The target is the PTS sugar transporter subunit IIB from Zobellella.

Target sequence: MNHHSVVTELLAALGGADNLARLSHCATRLRVDLHDETRFDKERIERLAPVVAVIEGSVLGQHKAYQLVVGPDNSQALYQALVEAGRLEQGKERGRLKGLTRRLFGNRD

Starting nanobody, numbered sequentially along the chain: QLQLVESGGGLVQAGGSMRLSCAASRNIGNDFVGWHRQAPGKQRELVAKIISRGTVYADSVKGRFTISRDNTKNTVYLQMNSLKVEDTAVYYCAAYSFTESSLYWGQGTQVTVSS

All structures and effects here are computed rather than measured, with each outcome coming from a comparison of predicted interfaces.

I51L is predicted to impair binding severely. In CDR2, I51 rests against target E46 and R47, whereas the leucine mutant cannot be placed reliably on the target. The side chains are equal in size, so the branching of isoleucine probably matters.

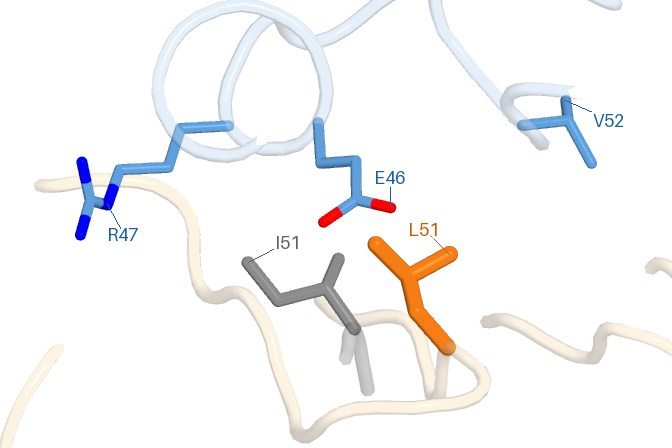
I51L beside target E46, R47 and V52, with the old side chain gray, the new one orange and the target's residues blue. Here and below, any dashes link polar atoms that lie close in one sampled model; the description keeps to bonds found in a majority of the models.

V56I is expected to reduce affinity sharply. Binder V56, also in CDR2, leans on target R47, and adding a methylene leaves no dependable model of the complex. There may be little spare room here.

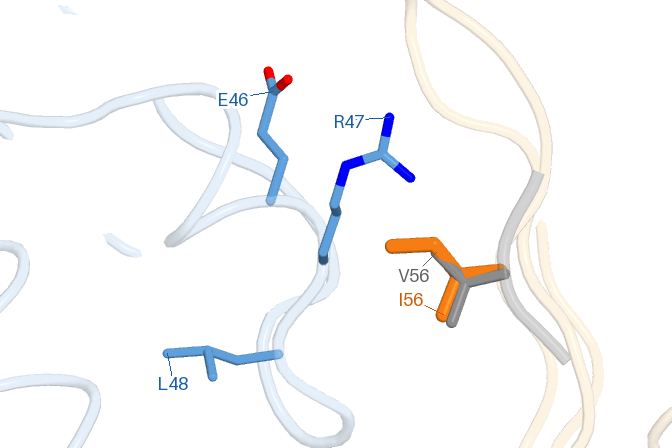
V56I with target E46, R47 and L48.

K49R is predicted to be harmful. The binder's lysine touches target R47 and hydrogen bonds to the backbone of E46, L48 and V51. Arginine keeps the charge, yet the docking becomes uncertain. A compact ammonium group likely fits among those carbonyls better than a broad, flat guanidinium.

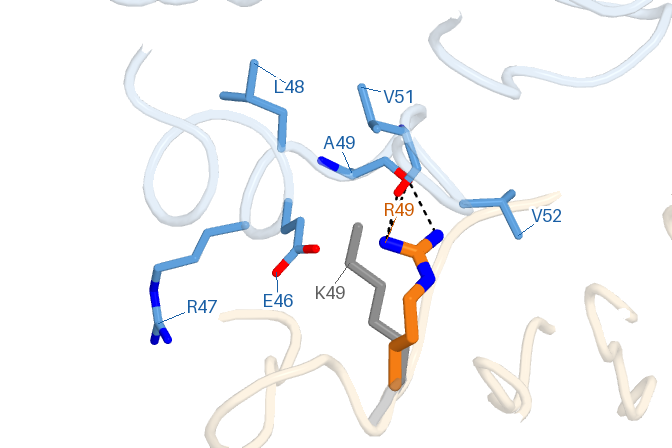
K49R near target residues E46 to A49, V51 and V52.

K49W/Y96W brings a large predicted loss of binding. Tryptophan cannot reproduce the backbone bonding of binder K49. It is also bulkier than Y96 in CDR3, which hydrogen bonds to target R29 and covers A53, I55 and V69. No convincing complex emerges, and either swap could be responsible.

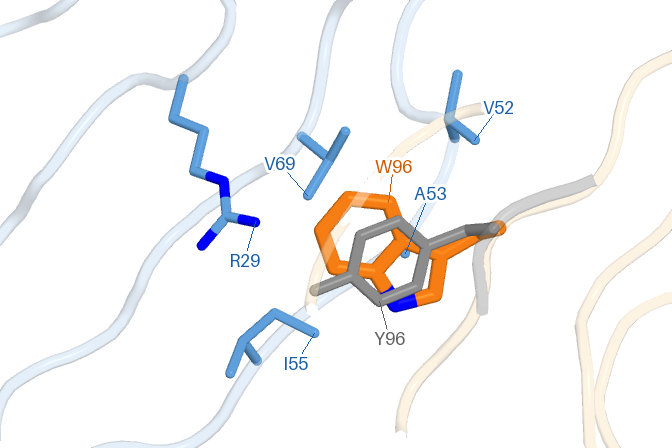
Y96W overlaid on the earlier design's pose, among target R29, A53, I55 and V69.

For I51H/S52P, expected affinity falls steeply. Binder S52 hydrogen bonds to target E46 through both backbone and side chain, and proline has neither an amide hydrogen nor a hydroxyl. Histidine meanwhile replaces the nonpolar I51 next door. Both could contribute to the loss of a well-defined binding mode.

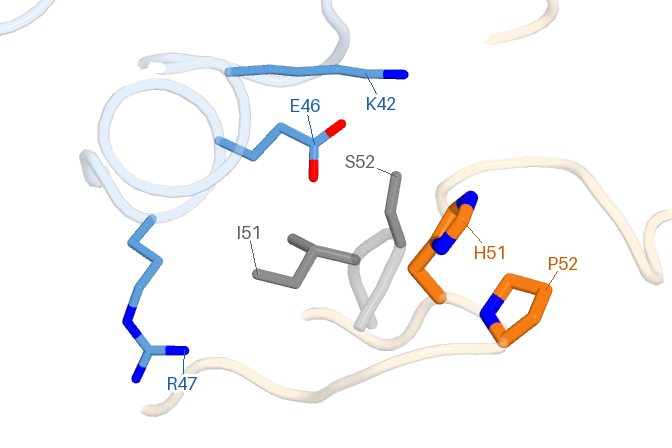
I51H/S52P superimposed on the earlier design's pose, with target K42, E46 and R47.

S52Y is predicted to be very harmful. Tyrosine retains a hydroxyl but carries it much farther out, probably beyond where serine meets target E46. The mutant's placement is too uncertain to confirm this.

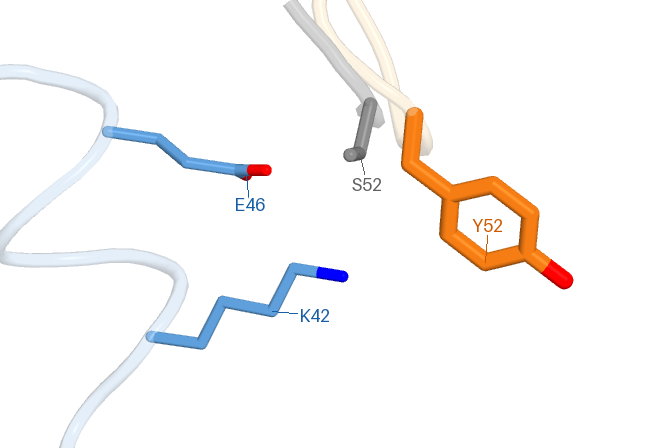
S52Y next to target K42 and E46.

F32H/S101N is predicted to improve binding and becomes the incumbent. In CDR1, F32 lies against target E46 and A53; histidine keeps the A53 contact and hydrogen bonds to the backbone of target V52. In CDR3, N101 retains serine's backbone bond to target R29 and adds one from its side chain. Elsewhere, the backbone of binder T55 gains a bond to target R47, while that of binder S52 loses its bond to target E46. The new polar contacts plausibly explain the gain, though neither swap can take sole credit.

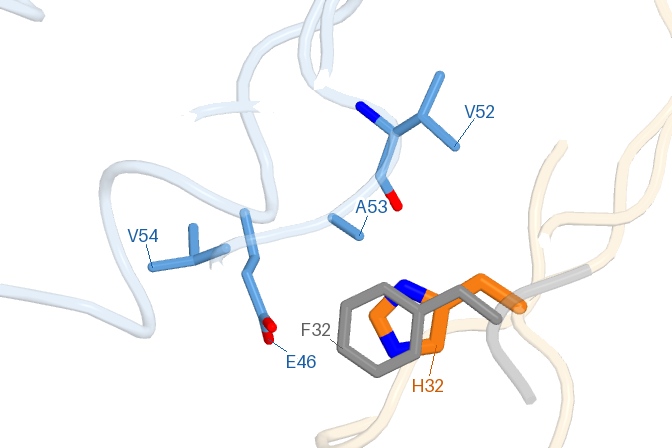
F32H alongside target E46, V52, A53 and V54.

Made on this new incumbent, I51T/L103Y is expected to reduce affinity greatly. Threonine offers target E46 and R47 less nonpolar surface, while tyrosine puts a large ring where L103 in CDR3 meets target V52. With no settled arrangement for the complex, the effects cannot be separated.

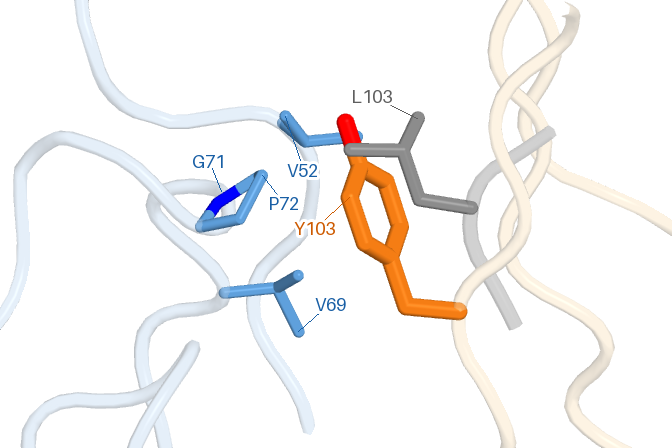
L103Y with target V52, V69, G71 and P72.

V56E/N101W is predicted to impair binding badly. Glutamate might seem a natural partner for target R47, but it gives up valine's hydrophobic contact. Tryptophan also removes the side-chain amide that bonds to target R29. The modelled complex is unreliable and gives no evidence of a compensating salt bridge.

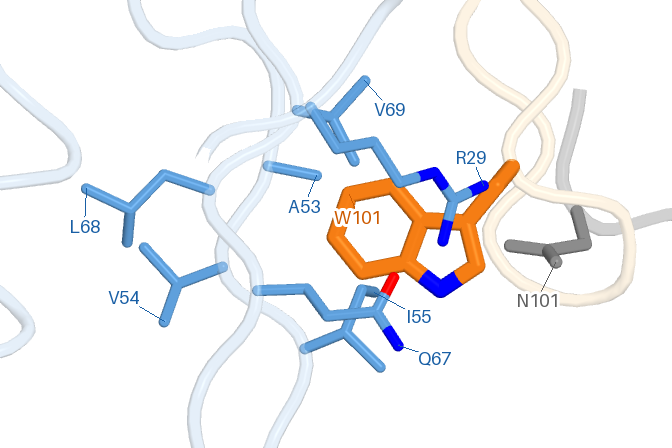
N101W placed on the earlier design's pose, near target R29, I55, Q67 and V69.

L103W alone is predicted to be highly harmful. Leucine's contact with target V52 gives way to an ill-defined interface, suggesting that an indole is too bulky for this spot.

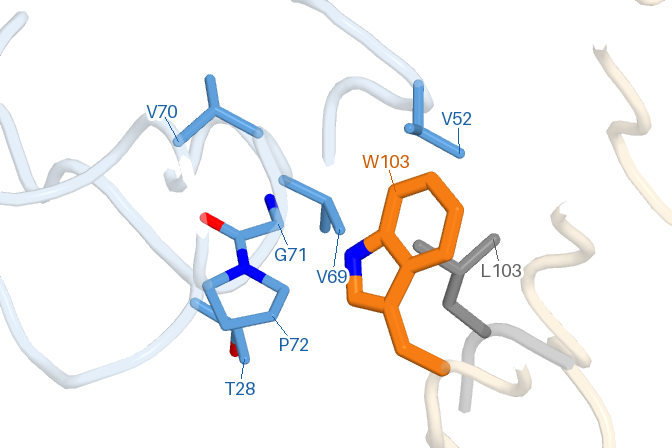
L103W among target T28, V52, V69 and P72.

F98T is expected to reduce affinity. In the incumbent, this CDR3 ring lies across target A53 and I55, whereas threonine only grazes I55. Binder H32 and L103 also lose their contacts with target V52, although binder S52 regains its backbone bond to target E46. The ring seems both to cover the target's strand and to help seat the surrounding interface.

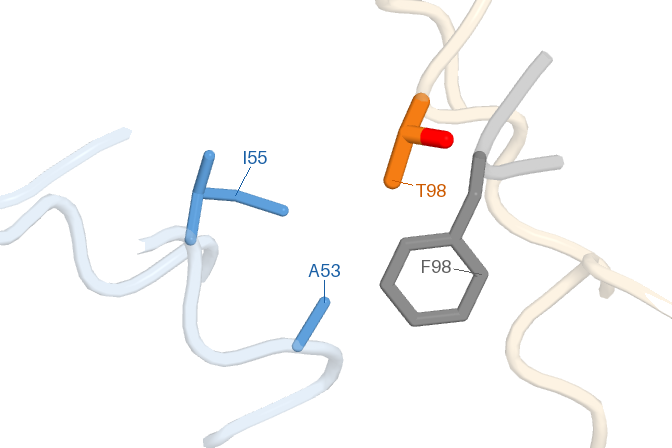
F98T facing target A53 and I55.

Predicted binding suffers heavily with K49M/Y96E. Methionine cannot donate lysine's hydrogen bonds to the target backbone, and glutamate brings a charge to the nonpolar patch of target V52, A53 and V69. Either could explain why the mutant finds no clear docking position.

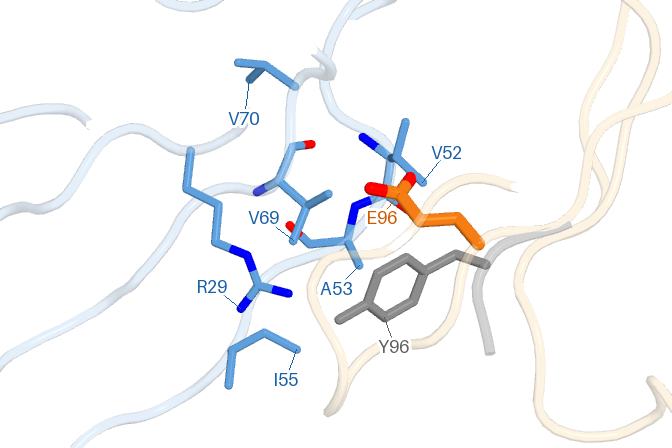
Y96E mapped onto the earlier design's pose, with target R29, V52, A53 and V69.

H32M is predicted to impair binding. Histidine's hydrogen bond to the backbone of target V52 disappears, and methionine merely brushes target E46, V52 and A53. The backbone bond from binder S52 to target E46 returns, apparently without making up the difference. Because binder N101 is unchanged, this supports a contribution from H32 itself.

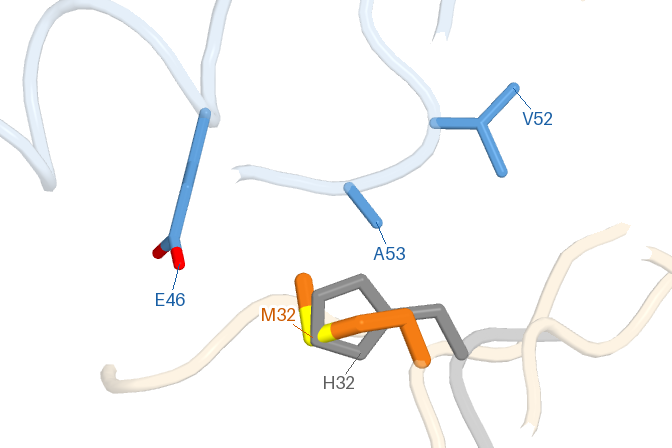
H32M beside target E46, V52 and A53.

I51T/L103D is expected to cost a great deal of affinity. Both swaps make hydrophobic contacts polar, one against target E46 and R47 and the other against target V52, and no trustworthy complex results. Burying aspartate beside valine would be costly, but its share of the loss is unknown.

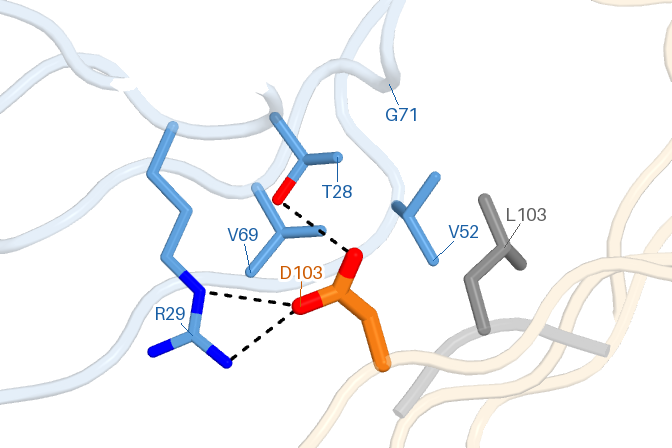
L103D near target R29, V52, V69 and G71.

I51N/N101E is predicted to be strongly harmful. Asparagine sacrifices isoleucine's nonpolar fit against target E46 and R47. Glutamate could in principle pair with target R29, but the binder's orientation is unresolved, and any such attraction fails to rescue the mutant.

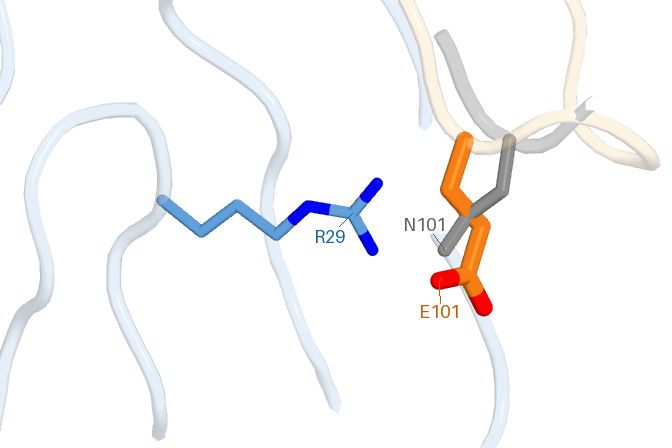
N101E set onto the earlier design's pose, beside target R29.

With I51F, predicted binding drops dramatically. Phenylalanine preserves hydrophobicity next to target E46 and R47, yet yields no credible binding geometry. Together with the leucine result, this suggests that the site selects for shape as well as nonpolar character.

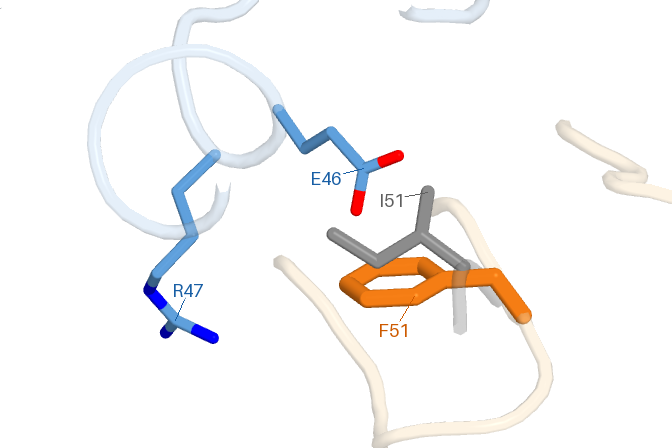
I51F overlaid on the earlier design's pose, with target E46 and R47.

H32G/R53D is expected to reduce affinity drastically. Glycine removes the side chain that bonds to target V52. Aspartate replaces the incumbent's salt bridge between binder R53 and target E43 with a likely repulsion. The mutant cannot be positioned with any certainty, and both changes may play a part.

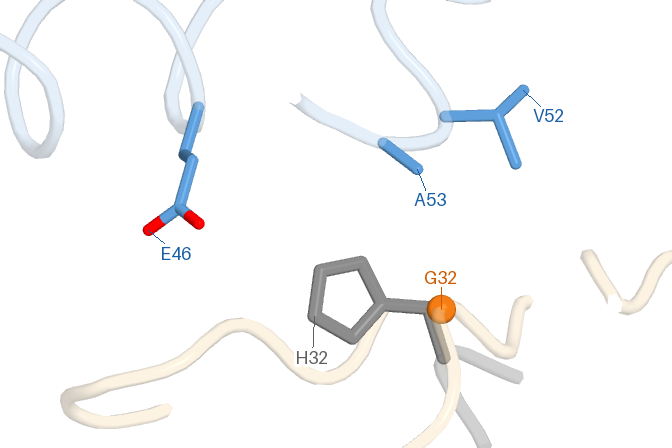
H32G with target E46, V52 and A53.

V56W is predicted to impair binding severely. Valine's contact with target R47 is exchanged for no reliable interface at all. As with isoleucine at this position, crowding is a reasonable explanation.

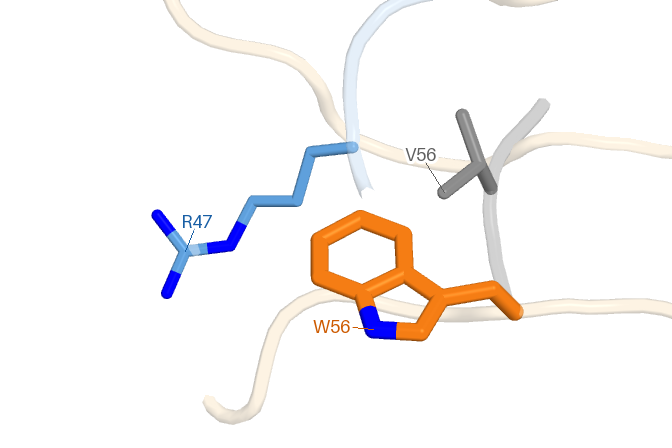
V56W next to target R47.

Y96F is expected to enhance affinity greatly and becomes the incumbent. Removing the hydroxyl forfeits a hydrogen bond to target R29, but the ring keeps its contacts with target V52, A53 and V69 and now reaches I55 as well. Phenylalanine probably settles better into this nonpolar patch with no hydroxyl to desolvate, while binder N101 still engages target R29.

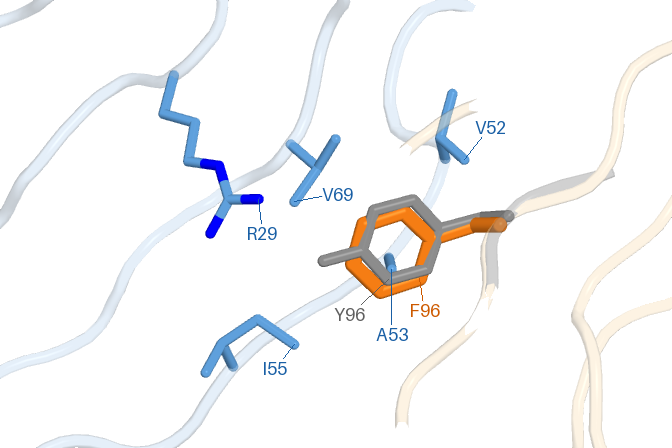
Y96F among target R29, V52, A53, I55 and V69.

The best design overall is F32H/Y96F/S101N, which is predicted to bind far better than the start and has a confidently modelled interface.

Its sequence: QLQLVESGGGLVQAGGSMRLSCAASRNIGNDHVGWHRQAPGKQRELVAKIISRGTVYADSVKGRFTISRDNTKNTVYLQMNSLKVEDTAVYYCAAFSFTENSLYWGQGTQVTVSS

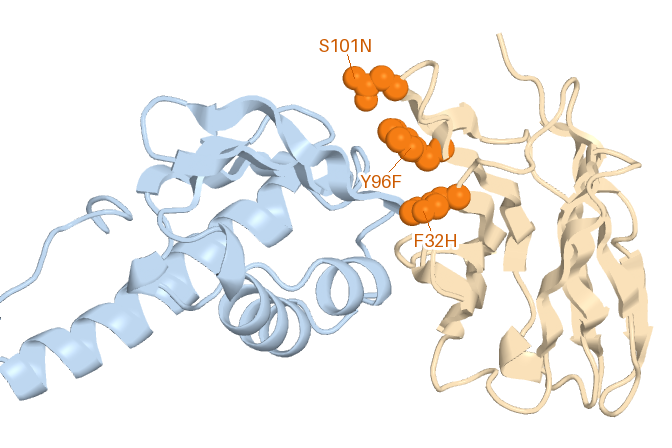
The whole final complex, with the target pale blue, the binder pale orange and the side chains that differ from the start as orange spheres.

Against the target's nonpolar strand surface of V52, A53, I55 and V69, the predictions favor hydrophobic CDR3 side chains: phenylalanine at 96 and 98, and leucine at 103. Around that patch they favor hydrogen bonding groups, with binder H32 reaching the backbone of target V52 and binder N101 holding target R29.

Along the target's helix and following loop, the predictions favor keeping CDR2 intact. That means lysine at 49 for the backbone carbonyls, isoleucine at 51 and valine at 56 for a close fit against target R47, a small serine at 52 for target E46, and arginine at 53 opposite target E43, though that last position is only varied in a double mutant. Framework L46 also contacts target A49 but is untested.

The swaps to avoid, by these predictions, are added bulk at binder positions 52, 56 and 103, a small polar residue at 98, and even conservative replacements of K49 or I51. Charges at the hydrophobic contacts also look unfavorable, although that evidence comes only from paired swaps.